# Fitting a small binder to the surface of an imine deaminase

How do you hold on to a protein surface made of small side chains, exposed backbone and scattered charges? Nonpolar groups need a close fit, and any polar group that gives up water needs a new partner. That is the problem at our site on a reactive intermediate/imine deaminase from Bacteroidota.

Here is the target: MKKITSVHTPSAPPALGPYSQAVASGGFLFVSGQLGLDPATGKLAGPSKEEEIEQVFKNAGHILEAAGCRFEDVVKCTGFLTDIADFPLFNTIYAKYFREPFPARAVFEVAALPVKGAVAELEIIAKMTDNLSM

And here is our starting binder, 78 residues long: GRRVVERVPVSGRPARLRSRVDTEEEADAEAERLTAEVRRRAAERGLEAELNPISFELDDGTWAVNVVAWTYERVRRR

In silico complex, binder last:
Amino acid sequence: MKKITSVHTPSAPPALGPYSQAVASGGFLFVSGQLGLDPATGKLAGPSKEEEIEQVFKNAGHILEAAGCRFEDVVKCTGFLTDIADFPLFNTIYAKYFREPFPARAVFEVAALPVKGAVAELEIIAKMTDNLSM
Amino acid sequence: GRRVVERVPVSGRPARLRSRVDTEEEADAEAERLTAEVRRRAAERGLEAELNPISFELDDGTWAVNVVAWTYERVRRR
């Protein structure tokens, strides 16, 4: 019997709309696109782009943890930037969270993100494991 | 009217419970059992728990159950 389970954590920005922070189904975790919002304030972390982009990965990491997953369980990443010139910075921060074998990845420039002033968004898919040895 | 109840997290780290079982039915039952256990332990401490109980099939055809939980205190407004 197949089911869809929503996942939530107070350590990531709450879902303020008709979506979940993540859903688990079929042995995979589908994490909604994460913006660099500080979950305590509801505002973009900053003032630097580096701080905002770091918050994107922190938010994703907390949602992974809430489902019992880790960054090494991630199989697919999609990055959205409002300015492709930020890709080297994005990639530098990204490299802090992933090791070989790297997930499949795409990164795009987009005209806008759904929070004014946001510079990056990250969407991920993880394969769930039992992780009993960790 | 109902009072607004604020939630204050007790810990920044969630509780983690994990099991492996042989079948989907066993995994669903185990998820329910672990959920009840987490809630019972929280209640003994005067706390509430929010949980993410997930059961899923592993590559070898067995099943895993992960329950990740946050505990919090309820704070009532005057």

Nothing here has been tested at the bench: all structures and effects on binding come from computation.

The binder presents a sheet to the target. Its N52 hydrogen-bonds to the backbone of target H8 and A66, while its I54 and F56 lie against target M128. Binder V68 meets A66 at the end of a target helix, and binder W70 covers target T9 and P10. Every change is made in the binder, and each variant is compared with its parent, the best design so far.

## The sheet face and the target helix

We begin with S to T at position 55, F to W at 56 and V to I at 68. Grafting these onto the parent loosens its predicted grip. F56 packs against target M128 and T129, V68 against A66, and S55 only grazes K3. The variant has no reliable placement, so we cannot see what replaces those contacts.

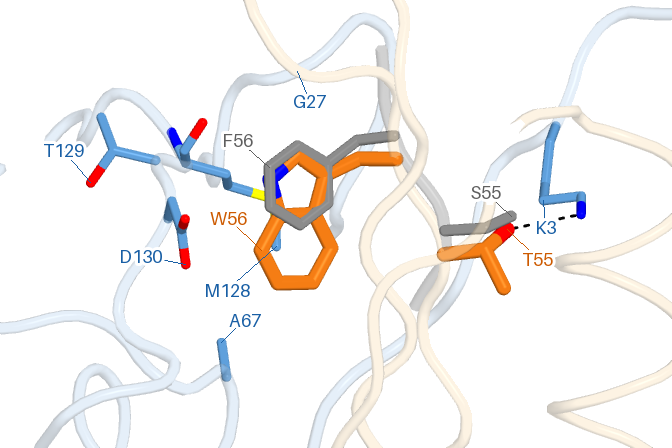
F to W at 56 and S to T at 55 near target K3, M128 and T129, with old side chains gray, new ones orange and target residues blue. Each close-up shows one of several predicted models, with close polar atoms joined by dashes; the text goes by what most predictions agree on, which may be fewer bonds.

Now take just F to W at position 56 and V to I at 68. The modelled interaction loses strength against the parent, again without a dependable pose. So the loss does not require the threonine. The larger indole may fit poorly beside target M128, but the two changes remain entangled.

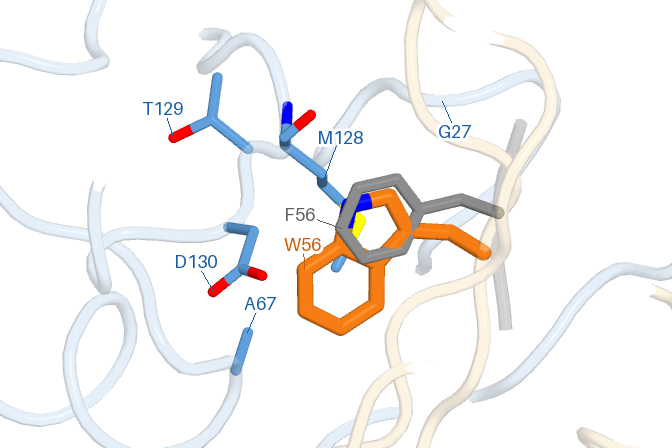
F to W at 56, with target G27, M128, T129 and D130.

If we introduce R to K at position 16 and V to W at 68, the predicted verdict is impairment. R16 only brushes target E65 and G68, whereas V68 rests on A66. The new pose is uncertain, though tryptophan may be too bulky to lie against that helix.

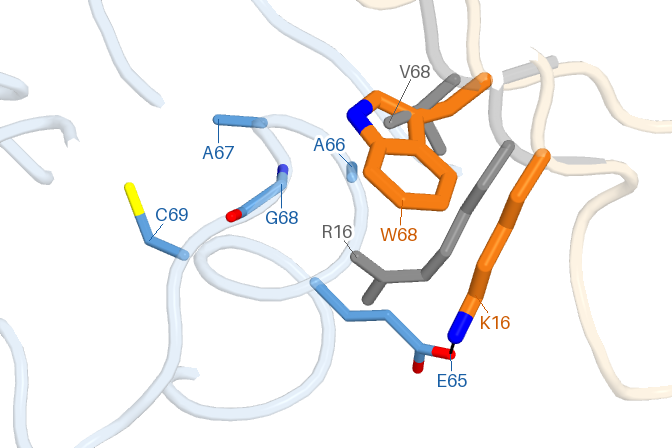
V to W at 68 and R to K at 16, beside target E65 through C69.

Grafting on V to H at position 68 and A to T at 69 also weakens the computed hold. A69 has no steady target contact, and no trustworthy pose emerges. Putting a polar ring against the methyl of target A66 is one plausible cost.

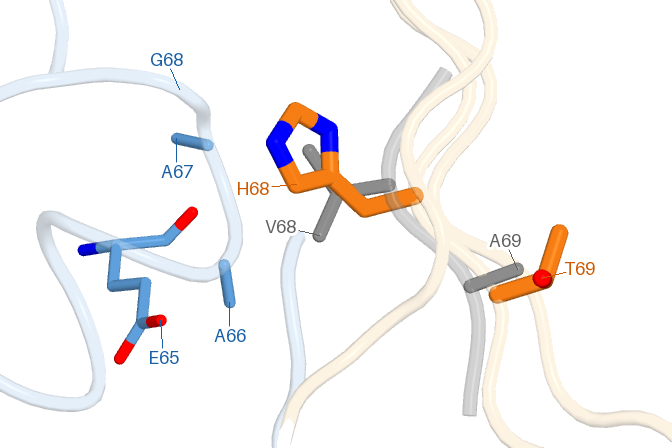
V to H at 68 and A to T at 69, beside target E65 through G68.

## The loop around target P10 and its neighboring strand

With E to S at position 24, L to Y at 58 and W to Q at 70, the predicted interaction is far weaker than the parent's. E24 barely reaches the target's first residues, L58 lies on D130, and W70 covers T9 and P10. The variant cannot be placed with confidence, but glutamine would remove a broad ring of the kind proline packs well against.

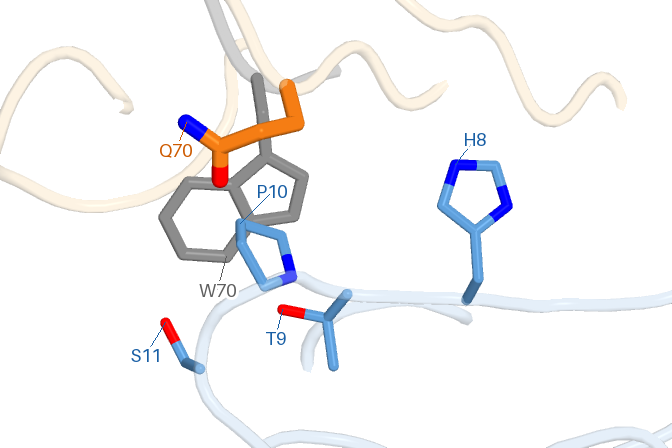
W to Q at 70 near target H8 through S11, with the variant laid onto the parent's pose.

Introduce L to Y at position 17 and W to Y at 70, and the forecast is improvement. Y70 keeps the packing on target T9 and P10, reaches A66, and adds a hydrogen bond to T9. A ring with a hydroxyl seems to suit this partly polar loop. Position 17 makes no steady contact before or after, though an indirect contribution is possible. This becomes the parent.

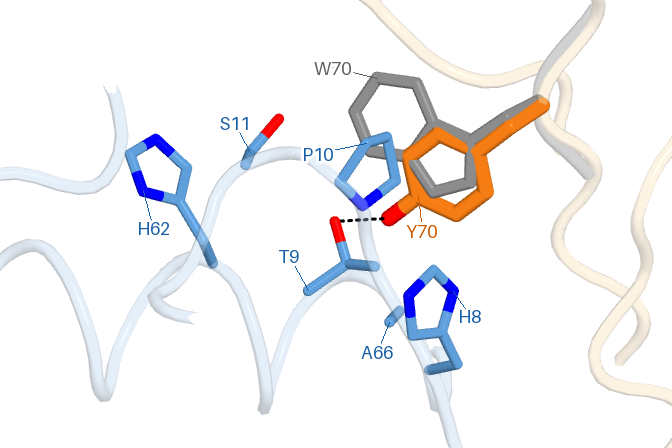
W to Y at 70, with target T9, P10, H62 and A66.

Grafting on P to V at position 53, I to L at 54 and T to F at 71 improves the modelled grip. Residue 54 keeps target A24 and A67 and trades M128 for T5 and V7. Binder N52 gains packing on A66, while E50 loses its hydrogen bond to H8. V53 still only skims T5, and F71 has no steady contact. Leucine may fit better, or valine may regularize the strand by restoring a backbone NH. We carry all three forward.

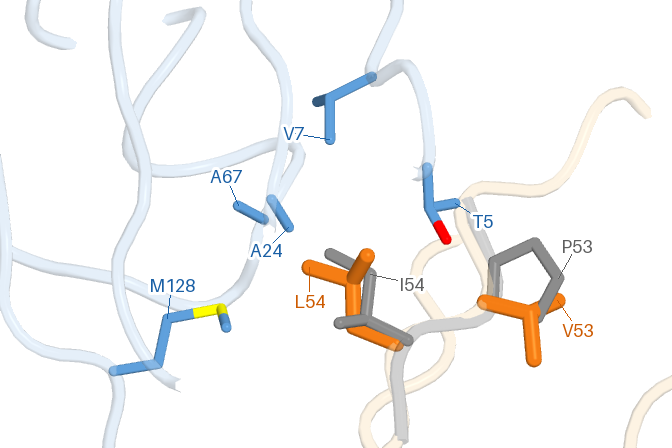
I to L at 54 and P to V at 53, with target T5, V7, A24, A67 and M128.

The next variant has R to K at position 16, R to N at 18, N to L at 52 and Y to R at 70. Its predicted interaction loses a great deal of strength. K16 and N18 find new backbone partners, but the salt bridge from 16 to target E65 goes. L52 still touches V7, yet its side chain cannot hydrogen-bond to the backbone of H8 and A66. R70 scarcely reaches the loop. The new bonds apparently cannot make up for these losses.

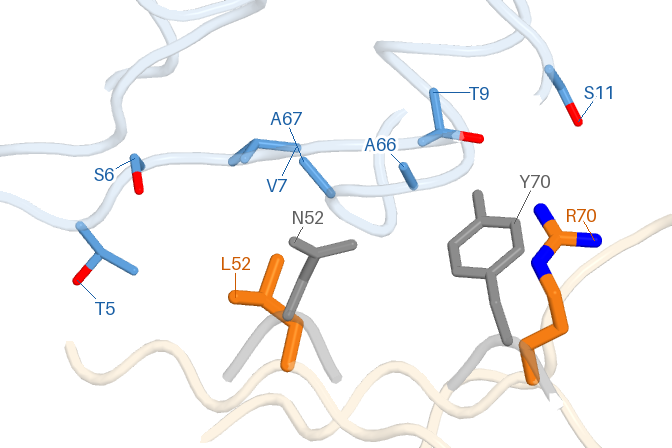
Y to R at 70 and N to L at 52, with target V7, T9, S11 and A66.

## The rim and the core

If we make S to E at position 19, D to S at 59 and A to S at 64, the computed verdict is severe impairment, with no reliable pose. In the parent, D59 pairs with target K127, A64 packs on D130, and S19 just touches L132. Removing a salt bridge and adding an acid near the D130 loop could both hurt.

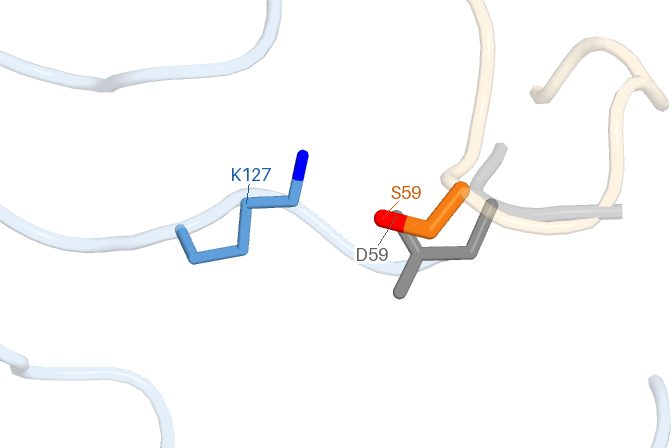
D to S at 59 near target K127, with the variant laid onto the parent's pose.

Grafting on P to L at position 9, G to P at 12, V to I at 68 and R to I at 74 tightens the predicted grip. L9 now packs on target P10, the backbone of P12 hydrogen-bonds to S11, and I68 extends from A66 to A67. I74 has no steady contact. Binder R13 gains packing on E65, L54 swaps V7 and A24 for M128, and N52 loses its packing on A66. Proline may stiffen the binder loop usefully, though no change is isolated. All four enter the new parent.

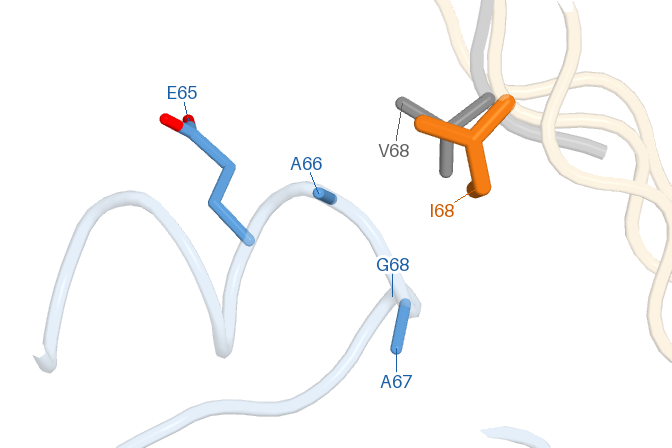
V to I at 68, against target E65 through G68.

Now try P to E at position 14, R to N at 18, F to L at 56 and Y to H at 70. The modelled interaction is far weaker, and its geometry is unresolved. Each original residue has a job: P14 on target E65, R18 on N131 and L132, F56 on M128 and T129, and Y70 on T9, P10 and A66. Placing glutamate beside E65 could add repulsion to any lost packing.

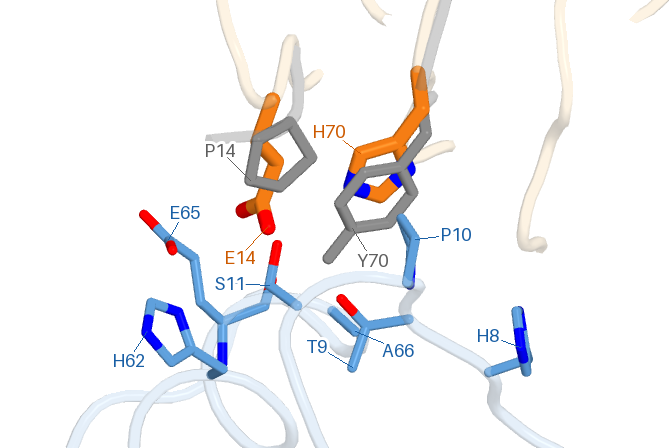
Y to H at 70 and P to E at 14 near target T9, P10 and E65, with the variant laid onto the parent's pose.

If E to L at position 50, Y to W at 70 and Y to F at 72 are introduced, binding is expected to suffer badly. L50 gains packing on target H8 and P10, F72 gains it on P10, and W70 covers the same residues as tyrosine. But the hydrogen bond to T9 disappears, as do binder P12's bond to S11 and R13's packing on E65. Extra nonpolar contact seems a poor exchange for those interactions.

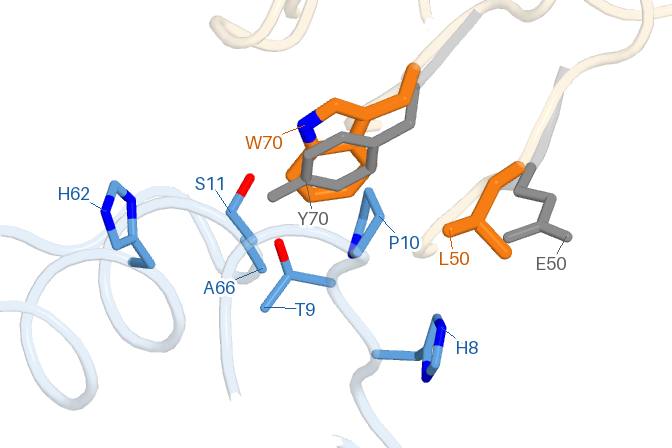
Y to W at 70 and E to L at 50, with target H8, T9, P10 and A66.

Grafting on R to V at position 13 and L to Q at 58 leaves the predicted grip about the same. Position 13 gives up its packing and salt bridge with target E65, and 58 largely leaves D130, which binder F56 now touches. Those lost contacts may be dispensable, or offset. We keep the parent.

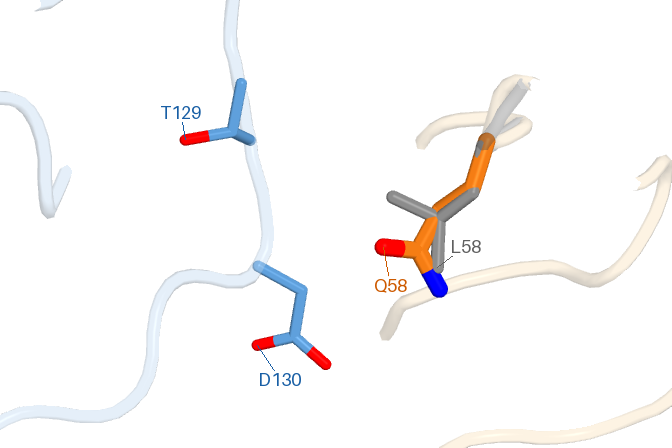
L to Q at 58, beside target T129 and D130.

With P to A at position 14, L to M at 54, I to Q at 68 and Y to D at 70, the computed interaction weakens sharply, and no pose is convincing. The parent's residues here cover target E65, A66, A67, T5, M128, T9 and P10. Glutamine and aspartate would bring water-loving groups onto largely nonpolar patches, a likely penalty.

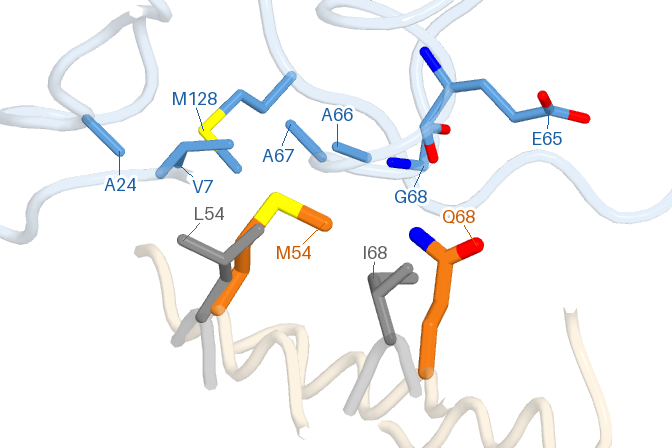
L to M at 54 and I to Q at 68 near target A66, A67 and M128, with the variant laid onto the parent's pose.

## The binder loop and the backbone contacts

Introduce P to G at position 12, Y to L at 17 and L to P at 51, and the prediction is impairment. G12 loses the bond to target S11. Binder R13 lets go of E65 and R16 loses a backbone bond to target G68, although I68 gains packing there. Neither 17 nor 51 has a steady contact. A floppier loop could explain this, as could proline disturbing the strand.

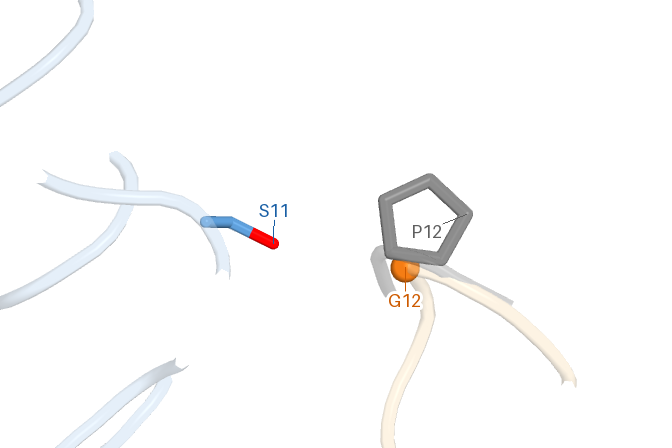
P to G at 12, beside target S11.

Grafting on P to Y at position 12 and Y to N at 70 greatly loosens the modelled grip. Y12 no longer bonds to target S11, and N70 retains only P10, giving up T9 and A66. Binder R13 and R16 lose contacts too. Asparagine seems too short to span what tyrosine does, and the loop may again miss its proline.

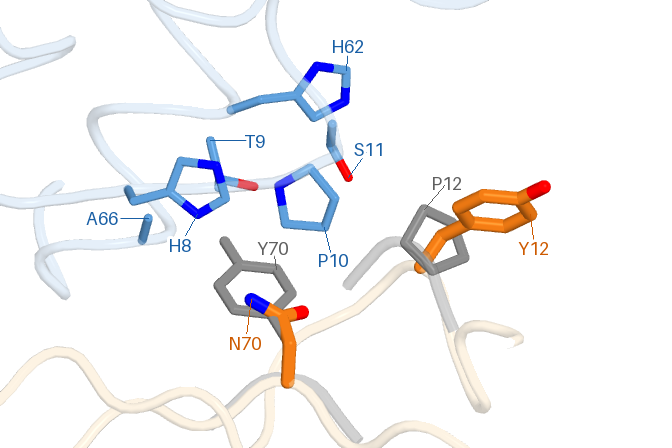
Y to N at 70 and P to Y at 12, with target T9, P10, S11 and A66.

With N to D at position 52 and F to H at 56, the predicted interaction loses much of its strength, and the placement becomes unreliable. Asparagine can both donate and accept hydrogen bonds at the backbone of target H8 and A66; charged aspartate can only accept. Histidine also offers M128 a more polar ring. Either could be responsible.

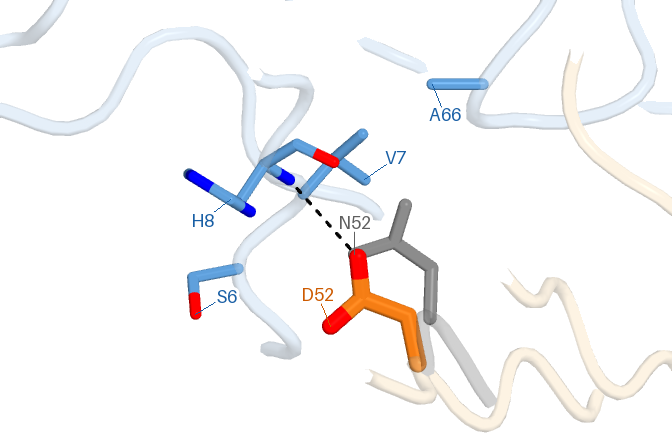
N to D at 52, with target S6, V7, H8 and A66.

If we introduce D to E at position 28 and I to V at 68, the expected verdict is essentially no change. The salt bridge to target K3 goes, and V68 reaches only A66. Meanwhile, binder R18 bonds to the backbone of D130, E50 bonds to H8, and L54 shifts from M128 to V7. These gains may balance the losses. The parent stays.

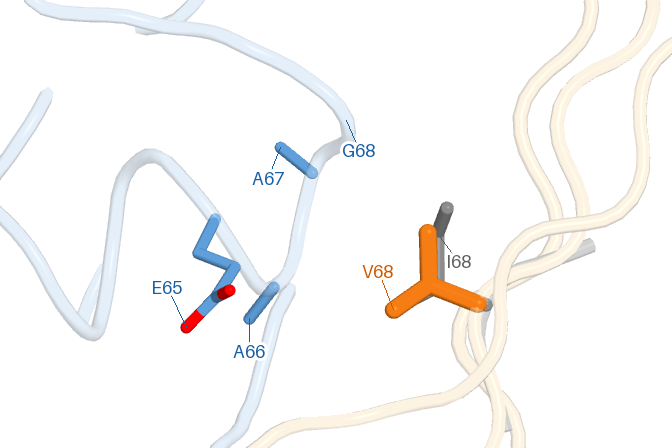
I to V at 68, against target E65 through G68.

Grafting on R to L at position 13 and F to M at 56 loosens the computed grip. L13 loses the salt bridge and most contact with target E65, and binder R16 loses its bond to target G68. M56 still packs on M128 and T129, so the contacts only partly explain the result. Since the variant with valine at 13 holds its ground, suspicion falls on the missing ring, without proof.

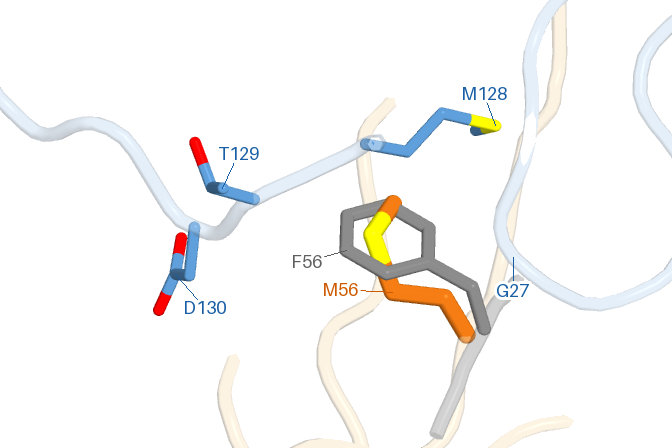
F to M at 56, with target G27, M128, T129 and D130.

## What this surface asks for

The best design is the parent formed by the changes at positions 9, 12, 68 and 74. It also carries Y17, V53, L54, Y70 and F71. It has a confidently modelled interface and is predicted to bind far better than the start.

Its sequence is: GRRVVERVLVSPRPARYRSRVDTEEEADAEAERLTAEVRRRAAERGLEAELNVLSFELDDGTWAVNVIAYFYEIVRRR

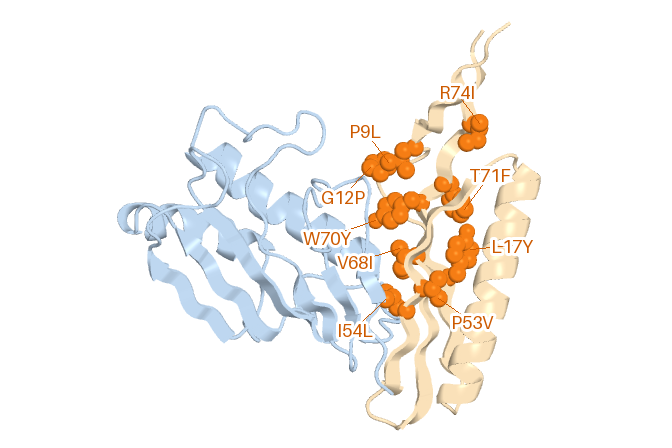
The final complex, with the target pale blue, the binder pale orange and side chains that differ from the start as orange spheres.

The predictions favor a compact nonpolar center: leucine at binder position 54, phenylalanine at 56 against target M128 and T129, and isoleucine or valine at 68 against the helix end. They favor polar groups matched to particular partners, with asparagine at 52 for the backbone of target H8 and A66, and tyrosine at 70 to cover P10 and bond to T9. Around the edge, they favor leucine at 9, proline at 12 and 14, and arginine at 16 and 18. The salt bridges from binder 13 and 28 appear more negotiable.

Since changes come in groups, these preferences are inferences. With that caution, the predictions argue against bulky or polar residues at 68, replacing the ring at 56, acids beside the target's acids, and giving up the hydrogen bonds at 52 and 70 for more nonpolar surface.